A lone phenylalanine sits on a strand of the target, the transcription factor Pcc1 from unclassified Candidatus Heimdallarchaeota, beside a helical surface of mixed greasy and charged side chains. The binder is a 93-residue minibinder. Every structure and outcome here comes from calculation, and none from a laboratory measurement.

Target sequence (possibly one domain of the protein): MISHESSFKMVIECKNSEIAQIISKSLEPENKQVDKNTTISMQVEDHKLIVQLESSSSVSTIRNTIDDIISTISTVESVYKSVKS

Starting binder: MSEEERKLLRLVREVWEIVDDAVEKLNPERILESRLDVEVFRRGGKPVVDVDITVRFITKDGTKKEIIRKDRFTSDDPSVDPEELEREIRKLL

The binder's first strand pairs with the target strand from E5 to E13, while its first helix lies against the target's helical surface. Each trial makes replacements in the parent sequence, the best binder so far.

Trial 1. What follows from M1->P + R30->K + E33->K + L36->S? Binder M1 contacts target I73 and E77, R30 and E33 graze target S3 and E5, and L36 pairs with the target strand while resting on its F8.

Prediction: The modelled interaction gets weaker, and the parent sequence stays. The binder shifts, with P1 on target M10, I70 and I73 and neither lysine in steady contact. S36 hydrogen-bonds to target H4 and S6 and pairs with E5 and S7 instead of S7 and K9. This slipped pairing may be costly, though no replacement is isolated.

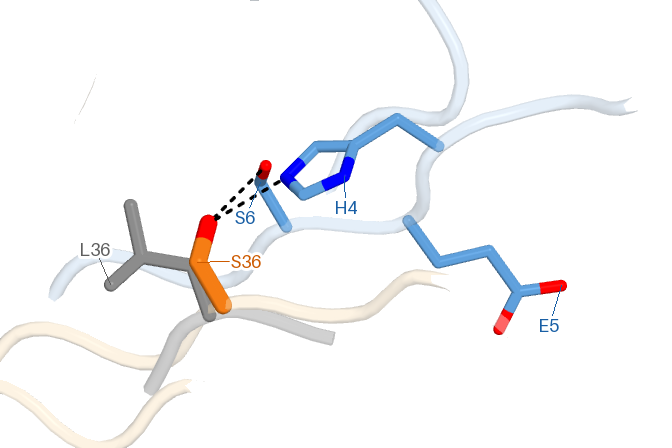
L36->S near target H4, E5 and S6, with the old binder laid onto the new pose, the old side chain gray, the new one orange and target residues blue. Dashes in these pictures mark polar contacts in a single prediction; the description keeps to bonds found in a majority of the models.

Trial 2. What does R35->K do on the binder's strand, where the arginine only brushes target S7?

Prediction: The calculation shows no real preference, so R35 stays. Lysine keeps the charge and the same faint contact.

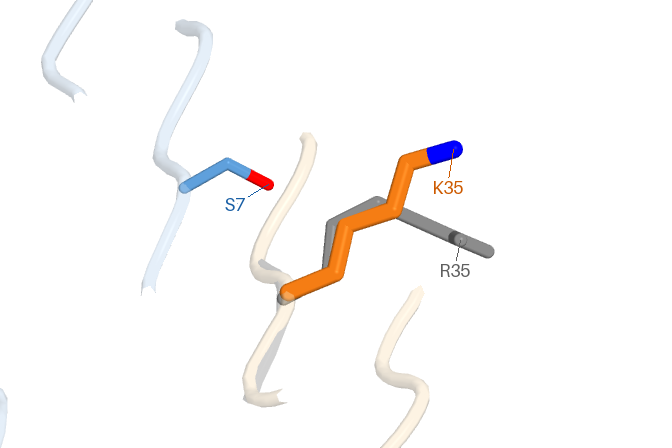
R35->K beside target S7.

Trial 3. How does D20->Y fare on the binder's helix, where the aspartate lies against target V59?

Prediction: The modelled interaction gets stronger, and this becomes the parent sequence. Y20 covers target S58 as well as V59, and binder W16 gains contact with target S6 and F8. A broad ring probably suits the nonpolar valine better than a short, charged side chain does.

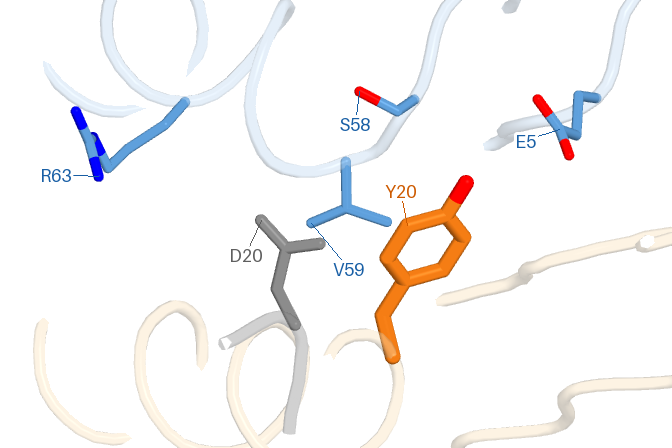
D20->Y with target E5, S58, V59 and R63.

Trial 4. What happens with S34->L, at a serine whose backbone hydrogen-bonds to target E5 and S7?

Prediction: The calculation strongly disfavors it, and serine stays. L34 keeps the pairing and reaches target V59, but binder R13 loses target I66, and binder E17 loses target V59 and S60. The added bulk seems to disturb the seating of the binder's helix.

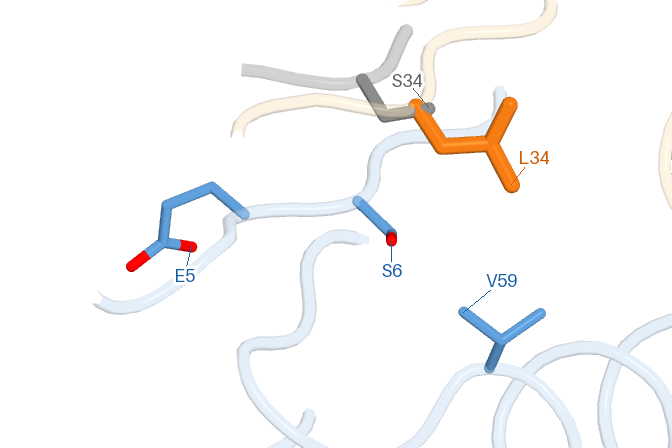
S34->L with target E5, S6 and V59.

Trial 5. Does R10->K matter, given that this helix arginine hydrogen-bonds to target S71?

Prediction: The modelled interaction is about level, and R10 stays. Lysine only skims target D67 and S71, so the hydrogen bond appears dispensable.

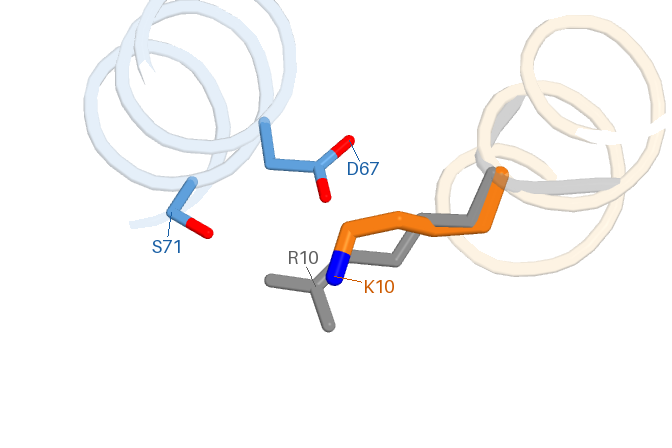
R10->K with target D67 and S71.

Trial 6. What comes of V12->A + R13->L + I31->V + E39->H? Binder V12 and I31 have no lasting target contact. R13 touches target I66 and forms a salt bridge with D67, but lies against the likewise positive R63. On the strand, binder E39 is near the likewise negative target E13.

Prediction: The calculation favors the set, and all four replacements enter the parent sequence. L13 rests on target R63 and I66, while H39 contacts target V11 and hydrogen-bonds to E13. A12 makes no steady contact, and V31 grazes target S3 to E5. Relieving both like-charge encounters plausibly outweighs the lost salt bridge, but the credit cannot be divided.

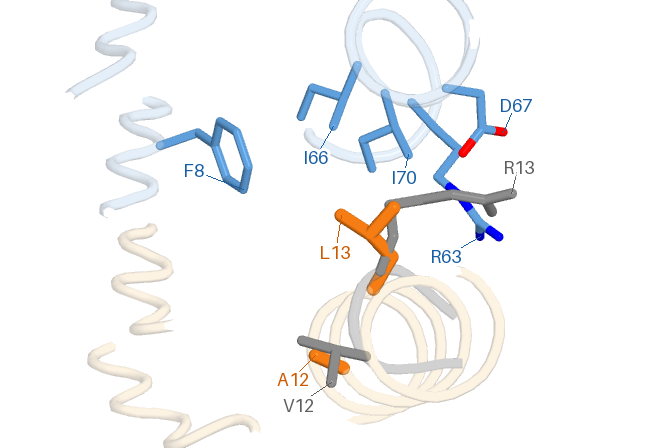
R13->L + V12->A with target F8, R63, I66, D67 and I70.

Trial 7. What is the effect of E33->S, where the binder's glutamate lightly touches target E5?

Prediction: Little changes in the calculation, and E33 is kept. Serine is just as peripheral, suggesting that these two acids repel too little to matter.

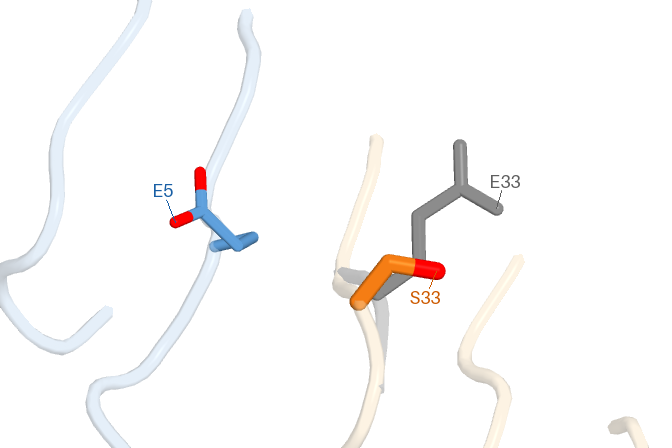
E33->S beside target E5.

Trial 8. How does D61->S play out in a binder loop with no stable target contact?

Prediction: The result is essentially a tie, leaving D61 in place. Serine does not engage the target either.

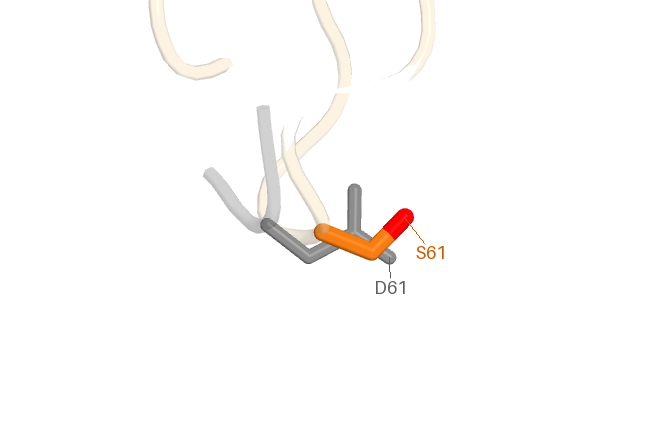
D61->S, with no target residue close enough to draw.

Trial 9. What about L13->R + Y20->N + E33->S + H39->R? Binder L13 touches target R63 and I66, and Y20 now hydrogen-bonds to target H4 besides covering S58 and V59. E33 grazes target E5, and H39 contacts target V11 and E13.

Prediction: The modelled interaction holds roughly steady, and the parent sequence stands. R13 regains both its salt bridge to target D67 and its closeness to R63. N20 keeps only target V59, S33 remains marginal, and R39 forms a salt bridge with target E13. Gains may offset losses, but neither L13 nor Y20 looks indispensable.

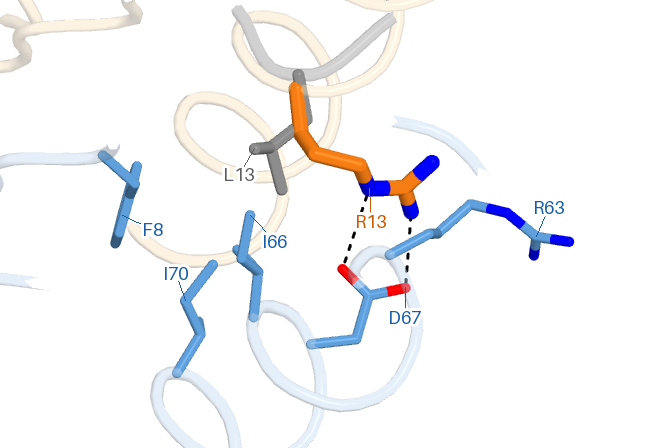
L13->R with target F8, R63, I66, D67 and I70.

Trial 10. Where does R10->E + Y20->L + R35->Y + D37->N lead? In this parent sequence, binder R10, R35 and D37 just brush target R63, S7 and K9, respectively, while Y20 contacts target H4, S58 and V59.

Prediction: It is neither favored nor disfavored, and nothing is carried forward. E10 and N37 remain marginal, Y35 settles on target S7, and L20 retains V59. Binder M1 loses target I70 and I73. Position 20 evidently tolerates other uncharged residues, at least in combination.

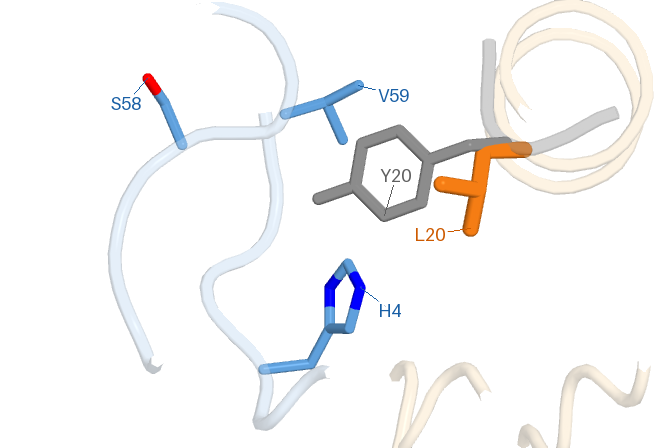
Y20->L with target H4, S58 and V59.

Trial 11. How is E33->H received, at the binder glutamate that skims target E5?

Prediction: The modelled interaction hardly moves, so E33 remains. Histidine adds a hydrogen bond to target S7, which may be worth little where water can supply the same bond.

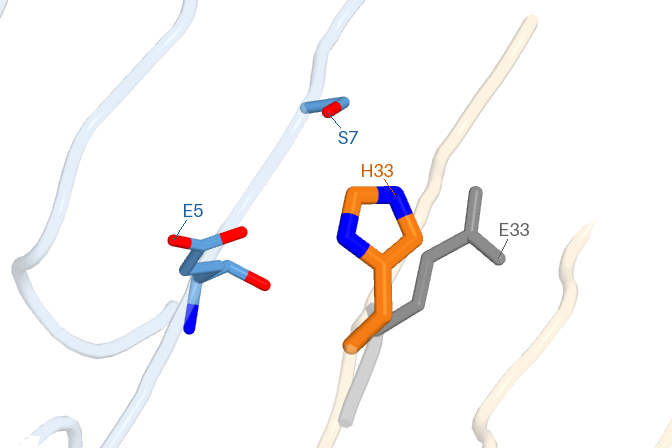
E33->H with target E5 and S7.

Trial 12. What results from L9->E + E17->L + E24->Q + L36->Q? Binder L9 lies on target M10 and I70. E17 touches target V59, hydrogen-bonds to S60 and forms a salt bridge with R63. E24 grazes target H4, and L36 pairs with the strand and covers target F8.

Prediction: The modelled interaction gets much weaker, and the set is dropped. The binder moves, E9 loses target M10, and Q36 loses target F8 and its pairing with S7. L17 touches target V59, I62 and R63 without polar bonds, and Q24 brushes target S56. Putting polar groups on greasy surfaces while removing a matched charge is a likely joint cause.

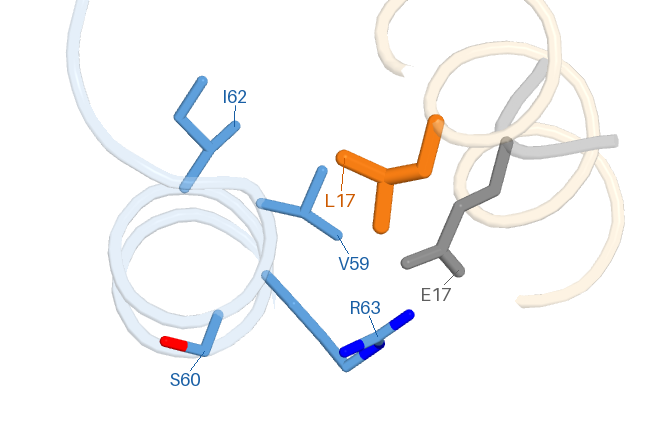
E17->L with target V59, S60, I62 and R63.

Trial 13. What does M1->Q + E24->D + S34->M + V38->A bring? Binder M1 contacts target I70, I73, S74 and E77, and E24 skims target H4. S34 and V38 both pair with the target strand, and V38 also covers its F8 and M10.

Prediction: The set is heavily disfavored by the calculation and goes no further. Q1 and D24 have no steady contact. M34 and A38 keep their backbone bonds, but alanine no longer reaches target F8 or M10. Lost nonpolar packing and bulk at position 34 could both contribute.

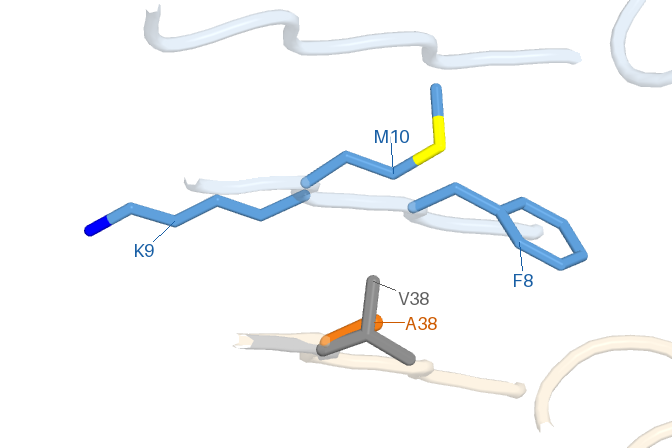
V38->A with target F8, K9 and M10.

Trial 14. How does the binder respond to M1->L + L13->Q + E17->Y + E24->R? Its M1 lies along target I70, I73 and S74 and bonds to E77, and L13 touches target R63 and I66. E17 engages target V59, S60 and R63, while E24 grazes target H4.

Prediction: A weaker modelled interaction leaves the parent sequence unchanged. L1 contacts target I12, I73 and E77, and Q13 touches target I66 and hydrogen-bonds to D67. Y17 only brushes the glutamate's partners, R24 has no steady contact, and binder W16 loses target S7 and F8. The missing polar bonds at position 17 are one plausible cause.

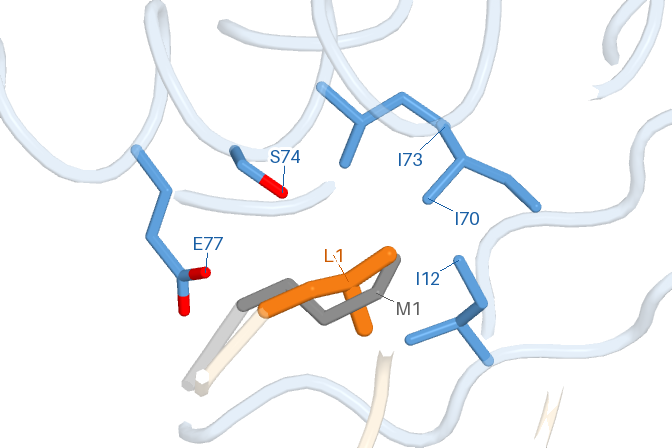
M1->L with target I12, I70, I73, S74 and E77.

Trial 15. What does S34->G do, where the serine pairs with target E5 and S7 through its backbone?

Prediction: The calculation disfavors glycine, so serine stays. The pairing survives, but binder M1 loses target I70 and I73, and W16 loses target S7. Local contacts do not explain this, though glycine's flexibility may loosen the strand.

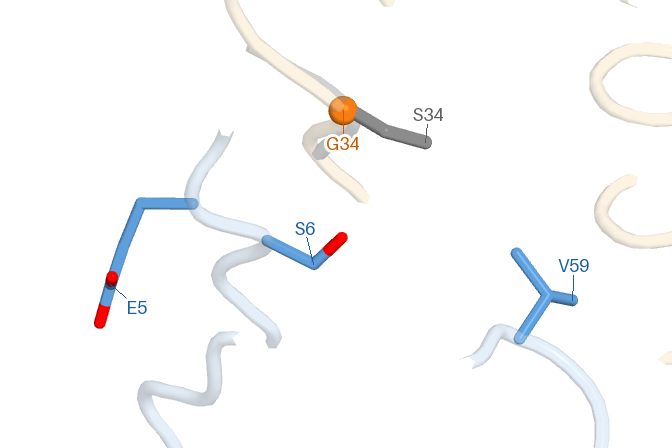
S34->G with target E5, S6 and V59.

Trial 16. What is the outcome of R6->W + L13->D + S34->H + L36->Y? Binder R6 touches target I70 and hydrogen-bonds to S74, and L13 rests on target R63 and I66. S34 and L36 pair with the strand, with L36 also on target F8.

Prediction: The modelled interaction gets weaker, and none is kept. W6 and Y36 preserve the old contacts, W6 adding target S71. D13 forms a salt bridge with target R63 but loses I66 and sits near the negative D67. H34 presses on target S6 and V59, while binder M1 loses target I70 and I73 and L9 loses target M10. Crowding and charge repulsion may outweigh the additions.

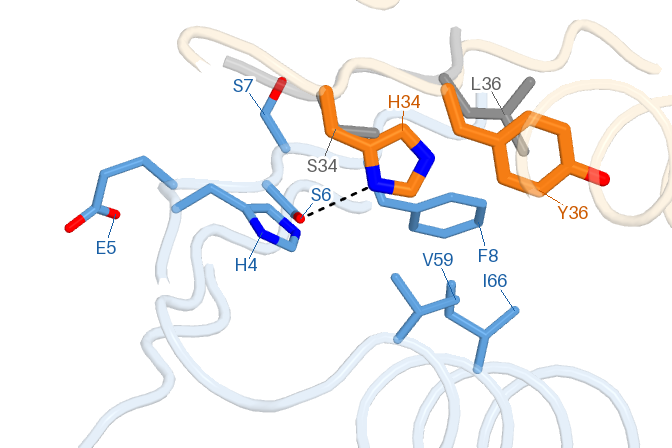
S34->H + L36->Y with target H4, E5, S6, S7, F8, V59 and I66.

Trial 17. How does L9->K + R30->Q + S34->R + D37->V turn out? Binder L9 covers target M10 and I70, S34 pairs with target E5 and S7, and R30 and D37 graze target S3 and K9.

Prediction: The calculation disfavors it by a wide margin, and the parent sequence remains. K9 of the binder loses target M10, and R34 bonds to target S6 but stops pairing with E5. Q30 has no steady contact, and V37 touches target K9. Binder R6 also loses target I70 and S74. Charge at position 9 and bulk at 34 are the likely suspects, though not separated here.

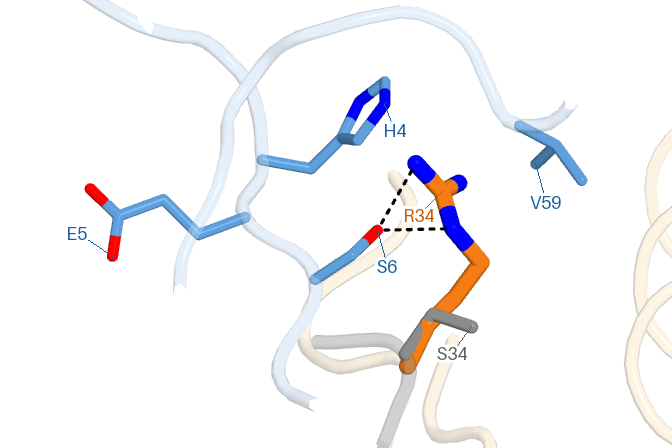
S34->R with target H4, E5, S6 and V59.

The best design comes from trial 6 and carries V12->A + R13->L + D20->Y + I31->V + E39->H. Its interface is confidently modelled, and its predicted interaction is much stronger than the starting binder's.

Final binder: MSEEERKLLRLALEVWEIVYDAVEKLNPERVLESRLDVHVFRRGGKPVVDVDITVRFITKDGTKKEIIRKDRFTSDDPSVDPEELEREIRKLL

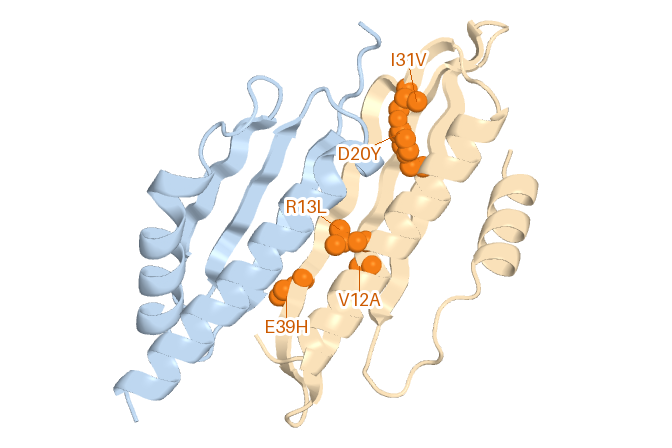
The final complex, with the target pale blue, the binder pale orange and side chains that differ from the start as orange spheres.

The predictions favor a binder that pairs positions 34, 36, 38 and 40 with the target strand and covers the greasy surface beside it. That means nonpolar L36 and V38 on target F8 and M10, L9 on target M10 and I70, M1 on target I70 and I73, and W16 on target F8, V59 and I62. Binder R6 adds a bond to target S74, and E17 complements target S60 and R63. Support for these side chains comes from contacts and grouped replacements, as none was changed alone.

The clearest single preferences are tyrosine over aspartate at binder position 20, beside target V59, and serine over both leucine and glycine at 34. Leucine suits position 13, between oppositely charged target R63 and D67, although arginine is tolerated in combination. Histidine or arginine at 39 complements target E13. Binder positions 10, 33, 35 and 61 are indifferent to the replacements tried. The calculations argue against bulk or glycine at 34 and, less directly, against charge at 9, polar side chains at 36, a smaller one at 38 and loss of the acid at 17.